# Mutating a minibinder against FlbT 2

The target is probable flagellum biosynthesis repressor protein FlbT 2 from *Bradyrhizobium diazoefficiens*.

Target sequence: MKISLRAGERIYINGAVLRVDRKVSVELVNDVMFLLEGQIMQASDATTAMRQLYFIVQLMLMNPTDVRDASALYGQHHAALVAVCESREMLDGLVAIDELVGATRYFEALKRIRALFPVEQAILAGVATDIPFEAA

Starting binder sequence: NEEEEESGGARFRRLYIEVLEGHKENLREKEKELEEADGEEEEEKEKEAAEARREVEYFKKIFDKIMAQ

Here is the predicted structure of the unmutated complex.
């Protein structure tokens, strides 16, 4: 896998943090879990349900010793999202995310969750979707 | 980072209870701004208040489902 890094950008790999002083391309020749600094969510930024899901999956990726507790919380949070959301795009994404998490493919799950942030924002902003958010 | 040993209960409180209260406070702020708005600002503030109401309703439903589990 090839990763492009901008000047000054940092990458987290397996407990190490690397920073580059210019634009570079790095090839990961074997499978490793990694996050770019811009992909690491702070707890203070986890202010929507999809961002909270991201943060929980991020805990599983970065903190192997917390996986049991984070996995339980993930299950509760994911189930709540499925029960509340009526957007087909959101629901399809949540199914794909759950498949990736169950396969321990946390990095790919984070990418799928991030792709749903604009969808969640559109719903909150009142932009029309396939199925309106329904009050229970 | 002196807070790295956060308990599961403290993490739950921070992620859910405090976030929900934050959304409610934001809604109160937007409703006050709407009450004070006039002219063209009124339409903009109405849209902001409506978004804040959707945020509270949305997050409250998520929170209630989690608490029921």
């Amino acid at each position: 896998m090839k990763i492009s890094l901008r000047a000054g950008e940092r990458i987290y790999i397996n407990g190490a943090v690397l920073r580059v002083d210019r634009k570079v391309s790095v090839e990961l020749v074997n499978d490793v879990m990694f996050l770019l600094e811009g992909q690491i969510m702070q707890a203070s930024d986890a202010t929507t349900a999809m961002r909270q899901l991201y943060f929980i999956v991020q805990l599983m990726l970065m903190n192997p010793t917390d996986v049991r507790d984070a996995s339980a919380l993930y299950g509760q949070h994911h189930a709540a999202l499925v029960a509340v959301c009526e957007s087909r795009e959101m629901l399809d994404g949540l199914v794909a995310i759950d498949e990736l998490v169950g396969a321990t493919r946390y990095f790919e799950a984070l990418k799928r969750i991030r792709a749903l942030f604009p969808v969640e924002q559109a719903i909150l902003a009142g932009v029309a979707t396939d199925i309106p958010f329904e009050a229970a | 980072n002196e807070e790295e040993e956060e308990s599961g209960g403290a993490r739950f409180r921070r992620l859910y209870i405090e976030v929900l209260e934050g959304h409610k406070e934001n809604l109160r702020e937007k409703e006050k701004e709407l009450e004070e708005a006039d002219g063209e600002e009124e339409e903009e503030k109405e849209k902001e208040a409506a978004e804040a109401r959707r945020e509270v309703e949305y997050f409250k439903k998520i929170f209630d489902k989690i608490m029921a589990q």

All structures and outcomes here come from comparing computer predictions of the interface, and none is measured.

## Trial 1

Q: What do Glu51→Phe, Tyr58→Phe and Ile66→Val do to the starting binder, the first baseline?

A: They are predicted to be harmful, so the baseline stays. Binder positions 51 and 58 lose hydrogen bonds to target Gln121 and Glu120, respectively, and the shorter Val66 only grazes target His77 and Ala80. Any of these losses could contribute.

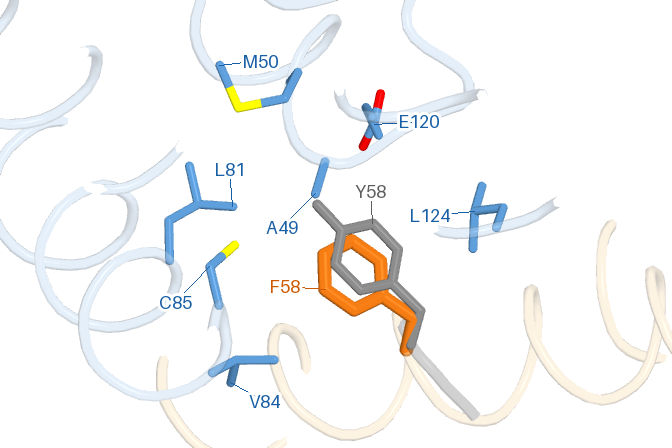
Tyr58→Phe near target Val84, Glu120 and Leu124, with the old side chain gray, the new one orange and target residues blue. The close-ups each come from a single predicted structure, whose polar contacts are dashed; the description keeps to bonds found in a majority of the models.

## Trial 2

Q: How does the binder fare with His23→Ile, Glu51→Tyr and Ile62→Val?

A: It ranks far worse and is set aside. Ile23 cannot reproduce histidine's hydrogen bond to the backbone of target Thr47, and Tyr51 lacks glutamate's bond to target Gln121. The smaller Val62 exchanges target Val84 for His77. The three effects cannot be separated here.

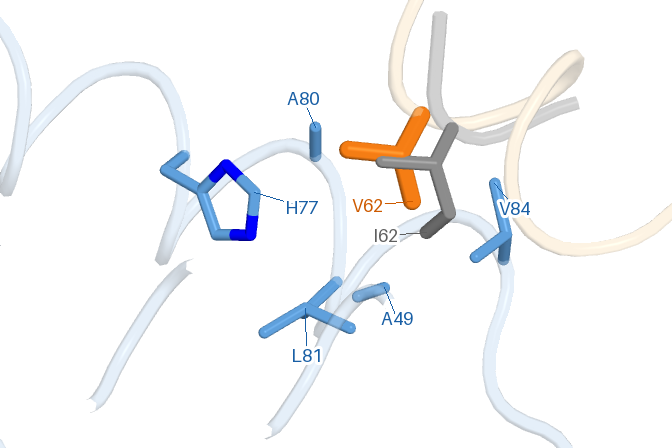
Ile62→Val among target Ala49, His77, Ala80, Leu81 and Val84.

## Trial 3

Q: What follows from Tyr16→Ser, Glu51→Phe and Ile66→Val?

A: The result is a better predicted binder and becomes the baseline. In the binder's first helix, Tyr16 lies against target Gln52, Leu73 and His77, whereas Ser16 simply hydrogen-bonds to Gln52. Binder Phe12 gains contact with target Gln52, Ile56 and Leu73, suggesting that removing one ring makes room for another. In the second helix, Phe51 rests on target Gln121, Leu124 and Ala125, and Val66 on Gln76 and His77.

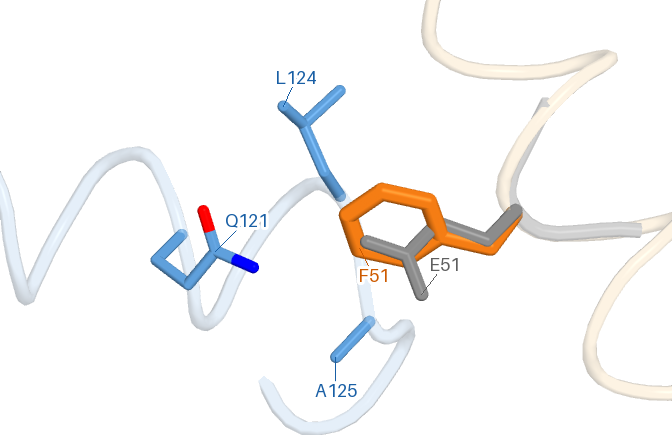
Glu51→Phe beside target Gln121, Leu124 and Ala125.

## Trial 4

Q: Does Gly9→Lys, in the binder's first helix, change the ranking?

A: It is predicted to be harmless, but brings no gain and is not kept. Lysine settles against target Leu73, which glycine hardly reaches. That extra contact apparently adds little.

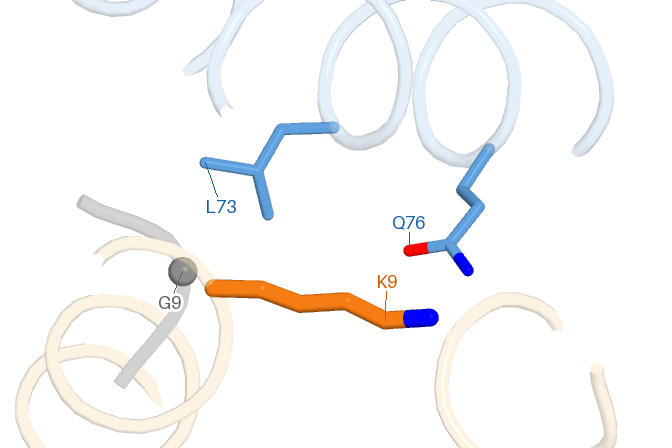
Gly9→Lys near target Leu73 and Gln76.

## Trial 5

Q: What is the effect of Phe12→Leu, His23→Leu and Phe51→Tyr on the binder?

A: The calculation strongly disfavors them, and the baseline stands. Leu12 retains target Ile56, Leu73 and His77 but misses Gln52 and Phe55, which the larger ring reaches. Leu23 loses the hydrogen bond to target Thr47, while Tyr51 adds one to target Gln121. Poorer filling at position 12 is one plausible cause.

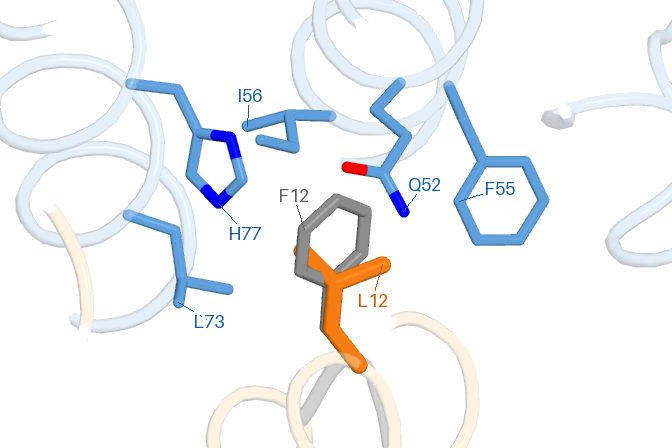
Phe12→Leu among target Gln52, Phe55, Ile56, Leu73 and His77.

## Trial 6

Q: How does the binder respond to Ser16→Ala alone?

A: It ranks worse, so serine stays. Alanine has no hydroxyl to hydrogen-bond with target Gln52, and binder Phe12 also loses contact with target Leu73. Small size alone seems insufficient at position 16, where a polar partner for the target's glutamine probably matters.

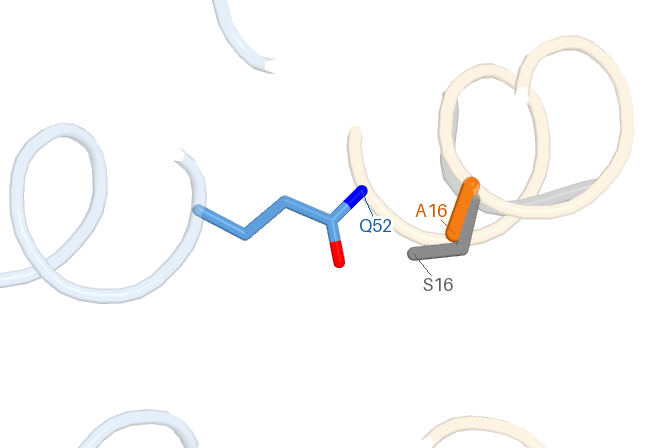
Ser16→Ala beside target Gln52.

## Trial 7

Q: What happens with Phe12→Asn, Val19→Trp and Val66→Trp?

A: This is a far poorer predicted binder and is dropped. It cannot be placed reliably, so its contacts are unknown. Polar asparagine replaces the binder's Phe12 ring, while bulky tryptophans replace valines that sit against target Thr47, Gln76 and His77. Both lost hydrophobic contact and crowding are possible.

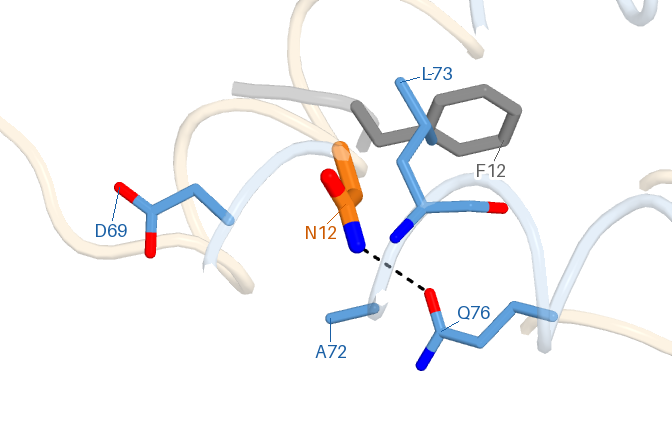
Phe12→Asn, with the old binder laid onto the new pose, near target Asp69, Ala72, Leu73 and Gln76.

## Trial 8

Q: What does Tyr58→Phe do on its own in the binder's second helix?

A: It is predicted to be slightly helpful and joins the baseline. The ring gives up its hydrogen bond to target Glu120 but adds contact with target Val84 and Cys85, so this largely nonpolar patch may suit phenylalanine a little better.

The new baseline differs from the poorer design of trial 1 only at position 16, which shows that the calculation favors Ser16 over Tyr16 in this setting.

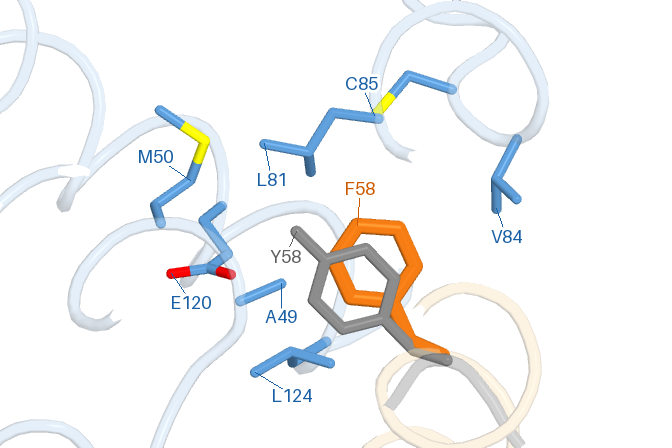
Tyr58→Phe among target Ala49, Val84, Cys85, Glu120 and Leu124.

## Trial 9

Q: How does the charge reversal Glu42→Arg affect the binder?

A: It is computed to be neutral, and Glu42 stays. Neither side chain makes lasting contact with the target from this part of the second helix, which probably explains the indifference to charge.

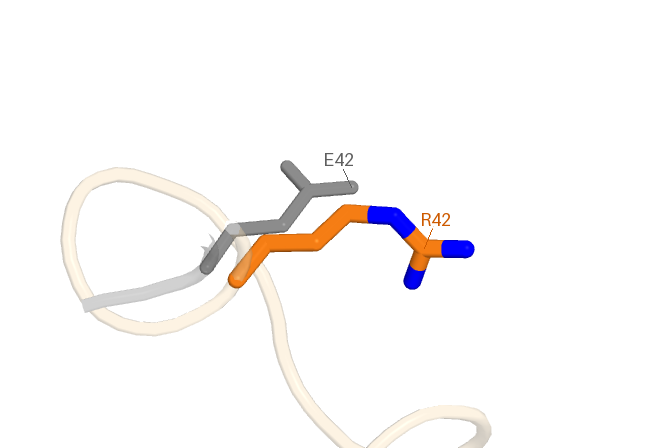
Glu42→Arg, with no target residue close enough to be drawn.

## Trial 10

Q: Where does a binder with Phe12→Gln, Phe51→Trp and Lys61→Val rank?

A: It ranks far worse, leaving the baseline unchanged. The mutations alter three contact sites: Phe12 around target Phe55 and Ile56, Phe51 on target Leu124 and Ala125, and Lys61 on target Val84. No trustworthy arrangement of the complex emerges. As in trial 7, a polar residue at position 12 is a suspect, though not the only one.

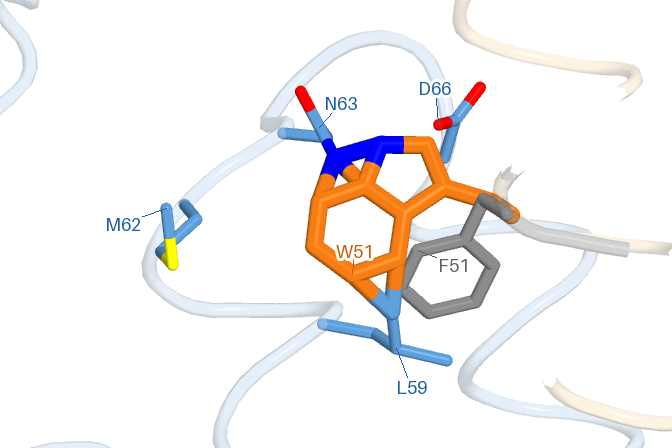
Phe51→Trp, with the old binder laid onto the new pose, near target Leu59, Met62, Asn63 and Asp66.

## Trial 11

Q: What comes of Gly8→Leu, Gly9→Lys and Ile62→Val in the binder?

A: The set is computed to be favorable, and all three enter the baseline. Where Gly8 scarcely meets the target, Leu8 lies against its Leu59, Asp69, Ala70 and Leu73. Lys9 only brushes target Gln76, and Val62 keeps target Ala49, Leu81 and Val84 while losing Ala80. Leucine's added hydrophobic surface is the likeliest source of the gain, although it is not tested alone.

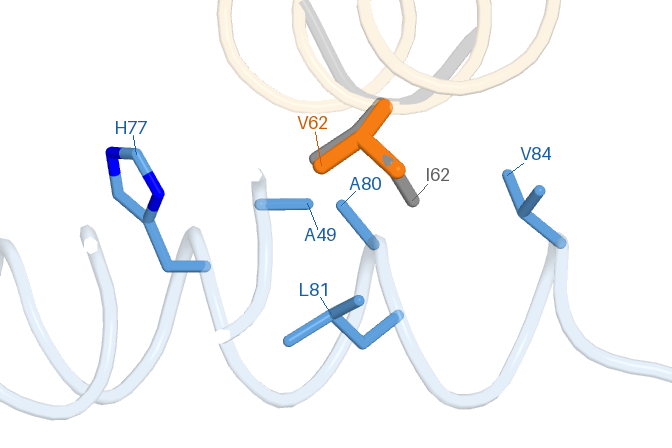
Ile62→Val near target Ala49, Ala80, Leu81 and Val84.

## Trial 12

Q: How do the binder mutations Leu8→Pro, Val19→Leu and Arg54→Ile compare with this baseline?

A: They are predicted to be very harmful and are discarded. The binder's position becomes uncertain, so only general chemistry offers clues. Proline may distort the first helix while removing leucine's contacts, and isoleucine cannot make arginine's side-chain hydrogen bond to the backbone of target Leu124. Leu19 also adds bulk where valine meets target Thr47.

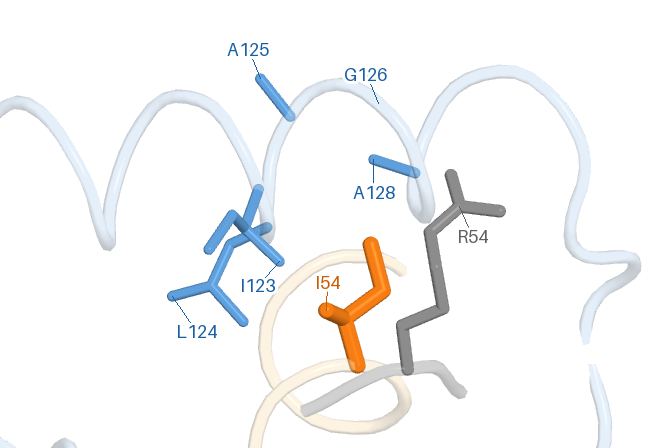
Arg54→Ile near target Leu124, Ala125 and Gly126.

## Trial 13

Q: What do Gly39→Glu, Glu57→Lys and Phe58→Tyr do together?

A: The design ranks about the same and is not adopted. Binder positions 39, in the loop, and 57, in the second helix, have no stable target contact before or after. Tyr58 regains the hydrogen bond to target Glu120 and loses target Val84 and Cys85. This fits a narrow margin between the two rings.

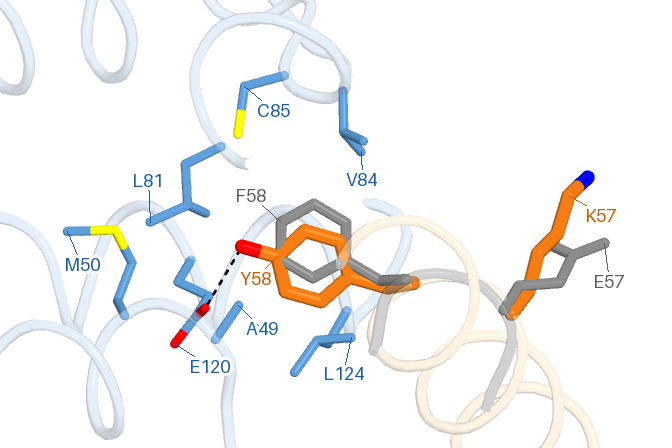
Phe58→Tyr and Glu57→Lys, with target Ala49, Val84, Cys85, Glu120 and Leu124.

## Trial 14

Q: How does the binder take Val19→His, Arg54→Val and Val66→Leu?

A: The combination is computed to be highly unfavorable and is rejected. His19 gains hydrogen bonds to the backbone of target Ala43 and Ala46, and Leu66 adds target Ala80. However, Val54 lacks the bond to target Leu124, Phe58 loses target Glu120, and Val62 loses target Leu81 and Val84. The new contacts may come at the cost of seating the second helix.

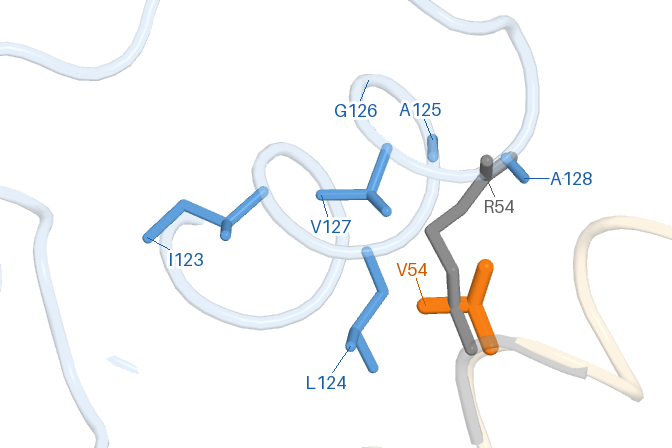
Arg54→Val near target Leu124, Gly126, Val127 and Ala128.

## Trial 15

Q: What is the outcome of Phe12→Leu, Arg54→Trp and Phe59→Leu?

A: The variant is a much poorer predicted binder, so the baseline holds. There is no dependable model of its contacts. The mutations remove the binder's Phe12 and Phe59 rings, both of which adjoin target Gln52, along with the arginine that bonds to the target backbone. Each loss could matter.

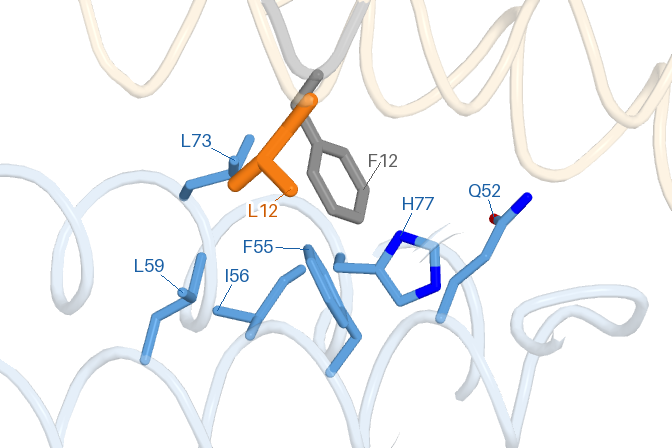
Phe12→Leu near target Gln52, Phe55, Ile56, Leu73 and His77.

## Trial 16

Q: What does His23→Leu do to the binder by itself?

A: It is predicted to be harmless, though histidine is retained. Leucine loses the hydrogen bond to the backbone of target Thr47 and only skims that residue. The bond therefore seems dispensable in this baseline, making it a less likely explanation for trials 2 and 5.

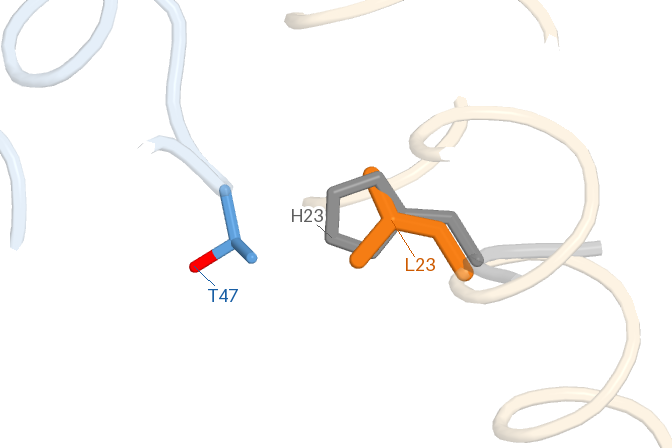
His23→Leu beside target Thr47.

## Trial 17

Q: And what about the binder mutation Phe51→Tyr alone?

A: The calculation has no clear preference, and Phe51 remains. Both rings cover target Leu124 and Ala125, and tyrosine's extra hydrogen bond to target Gln121 brings no evident benefit. Two of the three mutations in trial 5 are thus individually tolerated, albeit in a later baseline, which points toward Phe12→Leu as the damaging one.

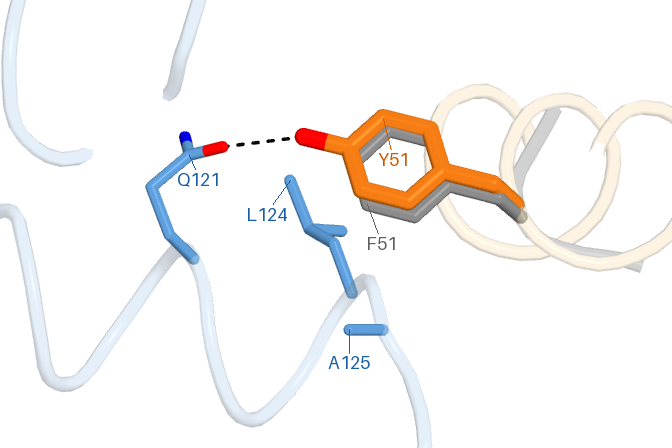
Phe51→Tyr beside target Gln121, Leu124 and Ala125.

## Trial 18

Q: How does Ser16→Gln affect the binder's standing?

A: It ranks level with the baseline, which keeps serine. Glutamine is longer but still hydrogen-bonds to target Gln52. Alanine and tyrosine both lack that bond and fare worse, so the bond appears to matter more than having a very small side chain.

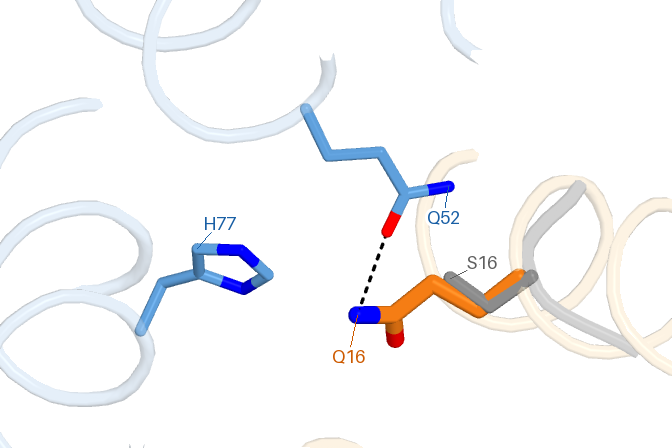
Ser16→Gln near target Gln52 and His77.

## Trial 19

Q: What results from Phe12→Leu, Phe51→Tyr and Phe59→Tyr in the binder?

A: They are heavily disfavored by the calculation and are not carried forward. The modelled complex is too uncertain to assign contacts. Since Tyr51 alone is tolerated, suspicion falls on the lost ring at position 12, the added hydroxyl where Phe59 meets target Thr48 and Gln52, or both.

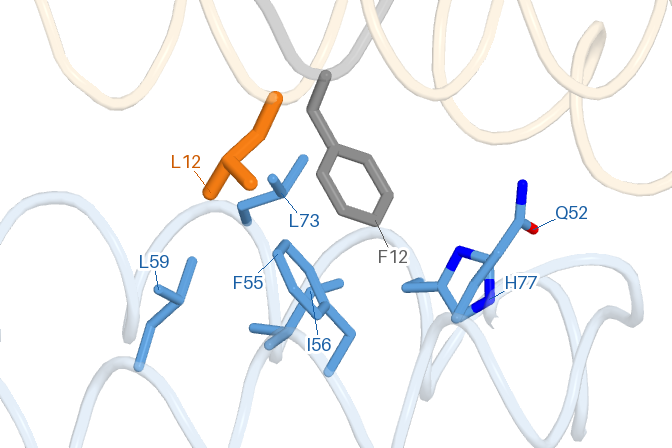
Phe12→Leu among target Gln52, Phe55, Ile56, Leu59, Leu73 and His77.

## The best design

The baseline from trial 11 is the best overall and a far better predicted binder than the start, with a confidently modelled interface. It carries Gly8→Leu, Gly9→Lys, Tyr16→Ser, Glu51→Phe, Tyr58→Phe, Ile62→Val and Ile66→Val.

Final binder sequence: NEEEEESLKARFRRLSIEVLEGHKENLREKEKELEEADGEEEEEKEKEAAFARREVEFFKKVFDKVMAQ

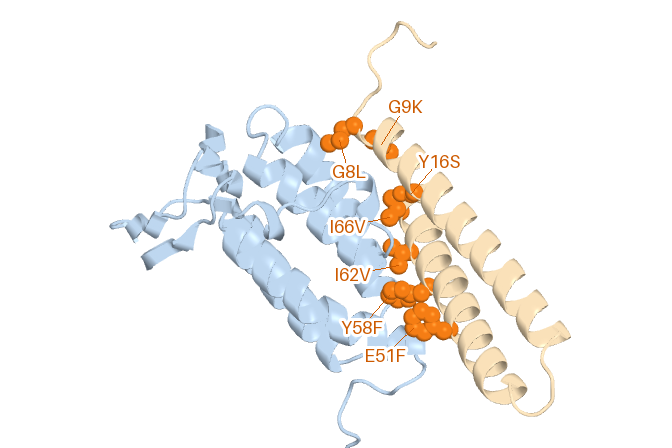
The whole final complex, with the target pale blue, the binder pale orange and side chains that differ from the start as orange spheres.

## What this target wants from a binder

On the binder's first helix, the predictions favor hydrophobic side chains followed by a polar one. Leu8 and Phe12 cover the target surface around Phe55, Ile56, Leu59 and Leu73, while serine or glutamine at 16 hydrogen-bonds to target Gln52.

On the second helix, they favor a mostly nonpolar face. Phenylalanine or tyrosine at 51 lies on target Leu124 and Ala125, and a ring at 58, with phenylalanine narrowly preferred, joins Val62 around target Ala49 and Val84. The best design also keeps Phe59 against target Thr48 and Gln52, Val66 against target Gln76 and His77, and Arg54 bonded to the backbone of target Leu124.

The predictions argue against alanine or tyrosine at binder position 16 and against replacing Phe12. Every design that changes binder Val19, Arg54 or Phe59 also ranks far worse, though these positions, like 12, are only mutated in combination. Extra hydrogen bonds at binder positions 51 and 58 bring no predicted gain, so the calculation appears to favor preserving the nonpolar fit over adding polar contacts there.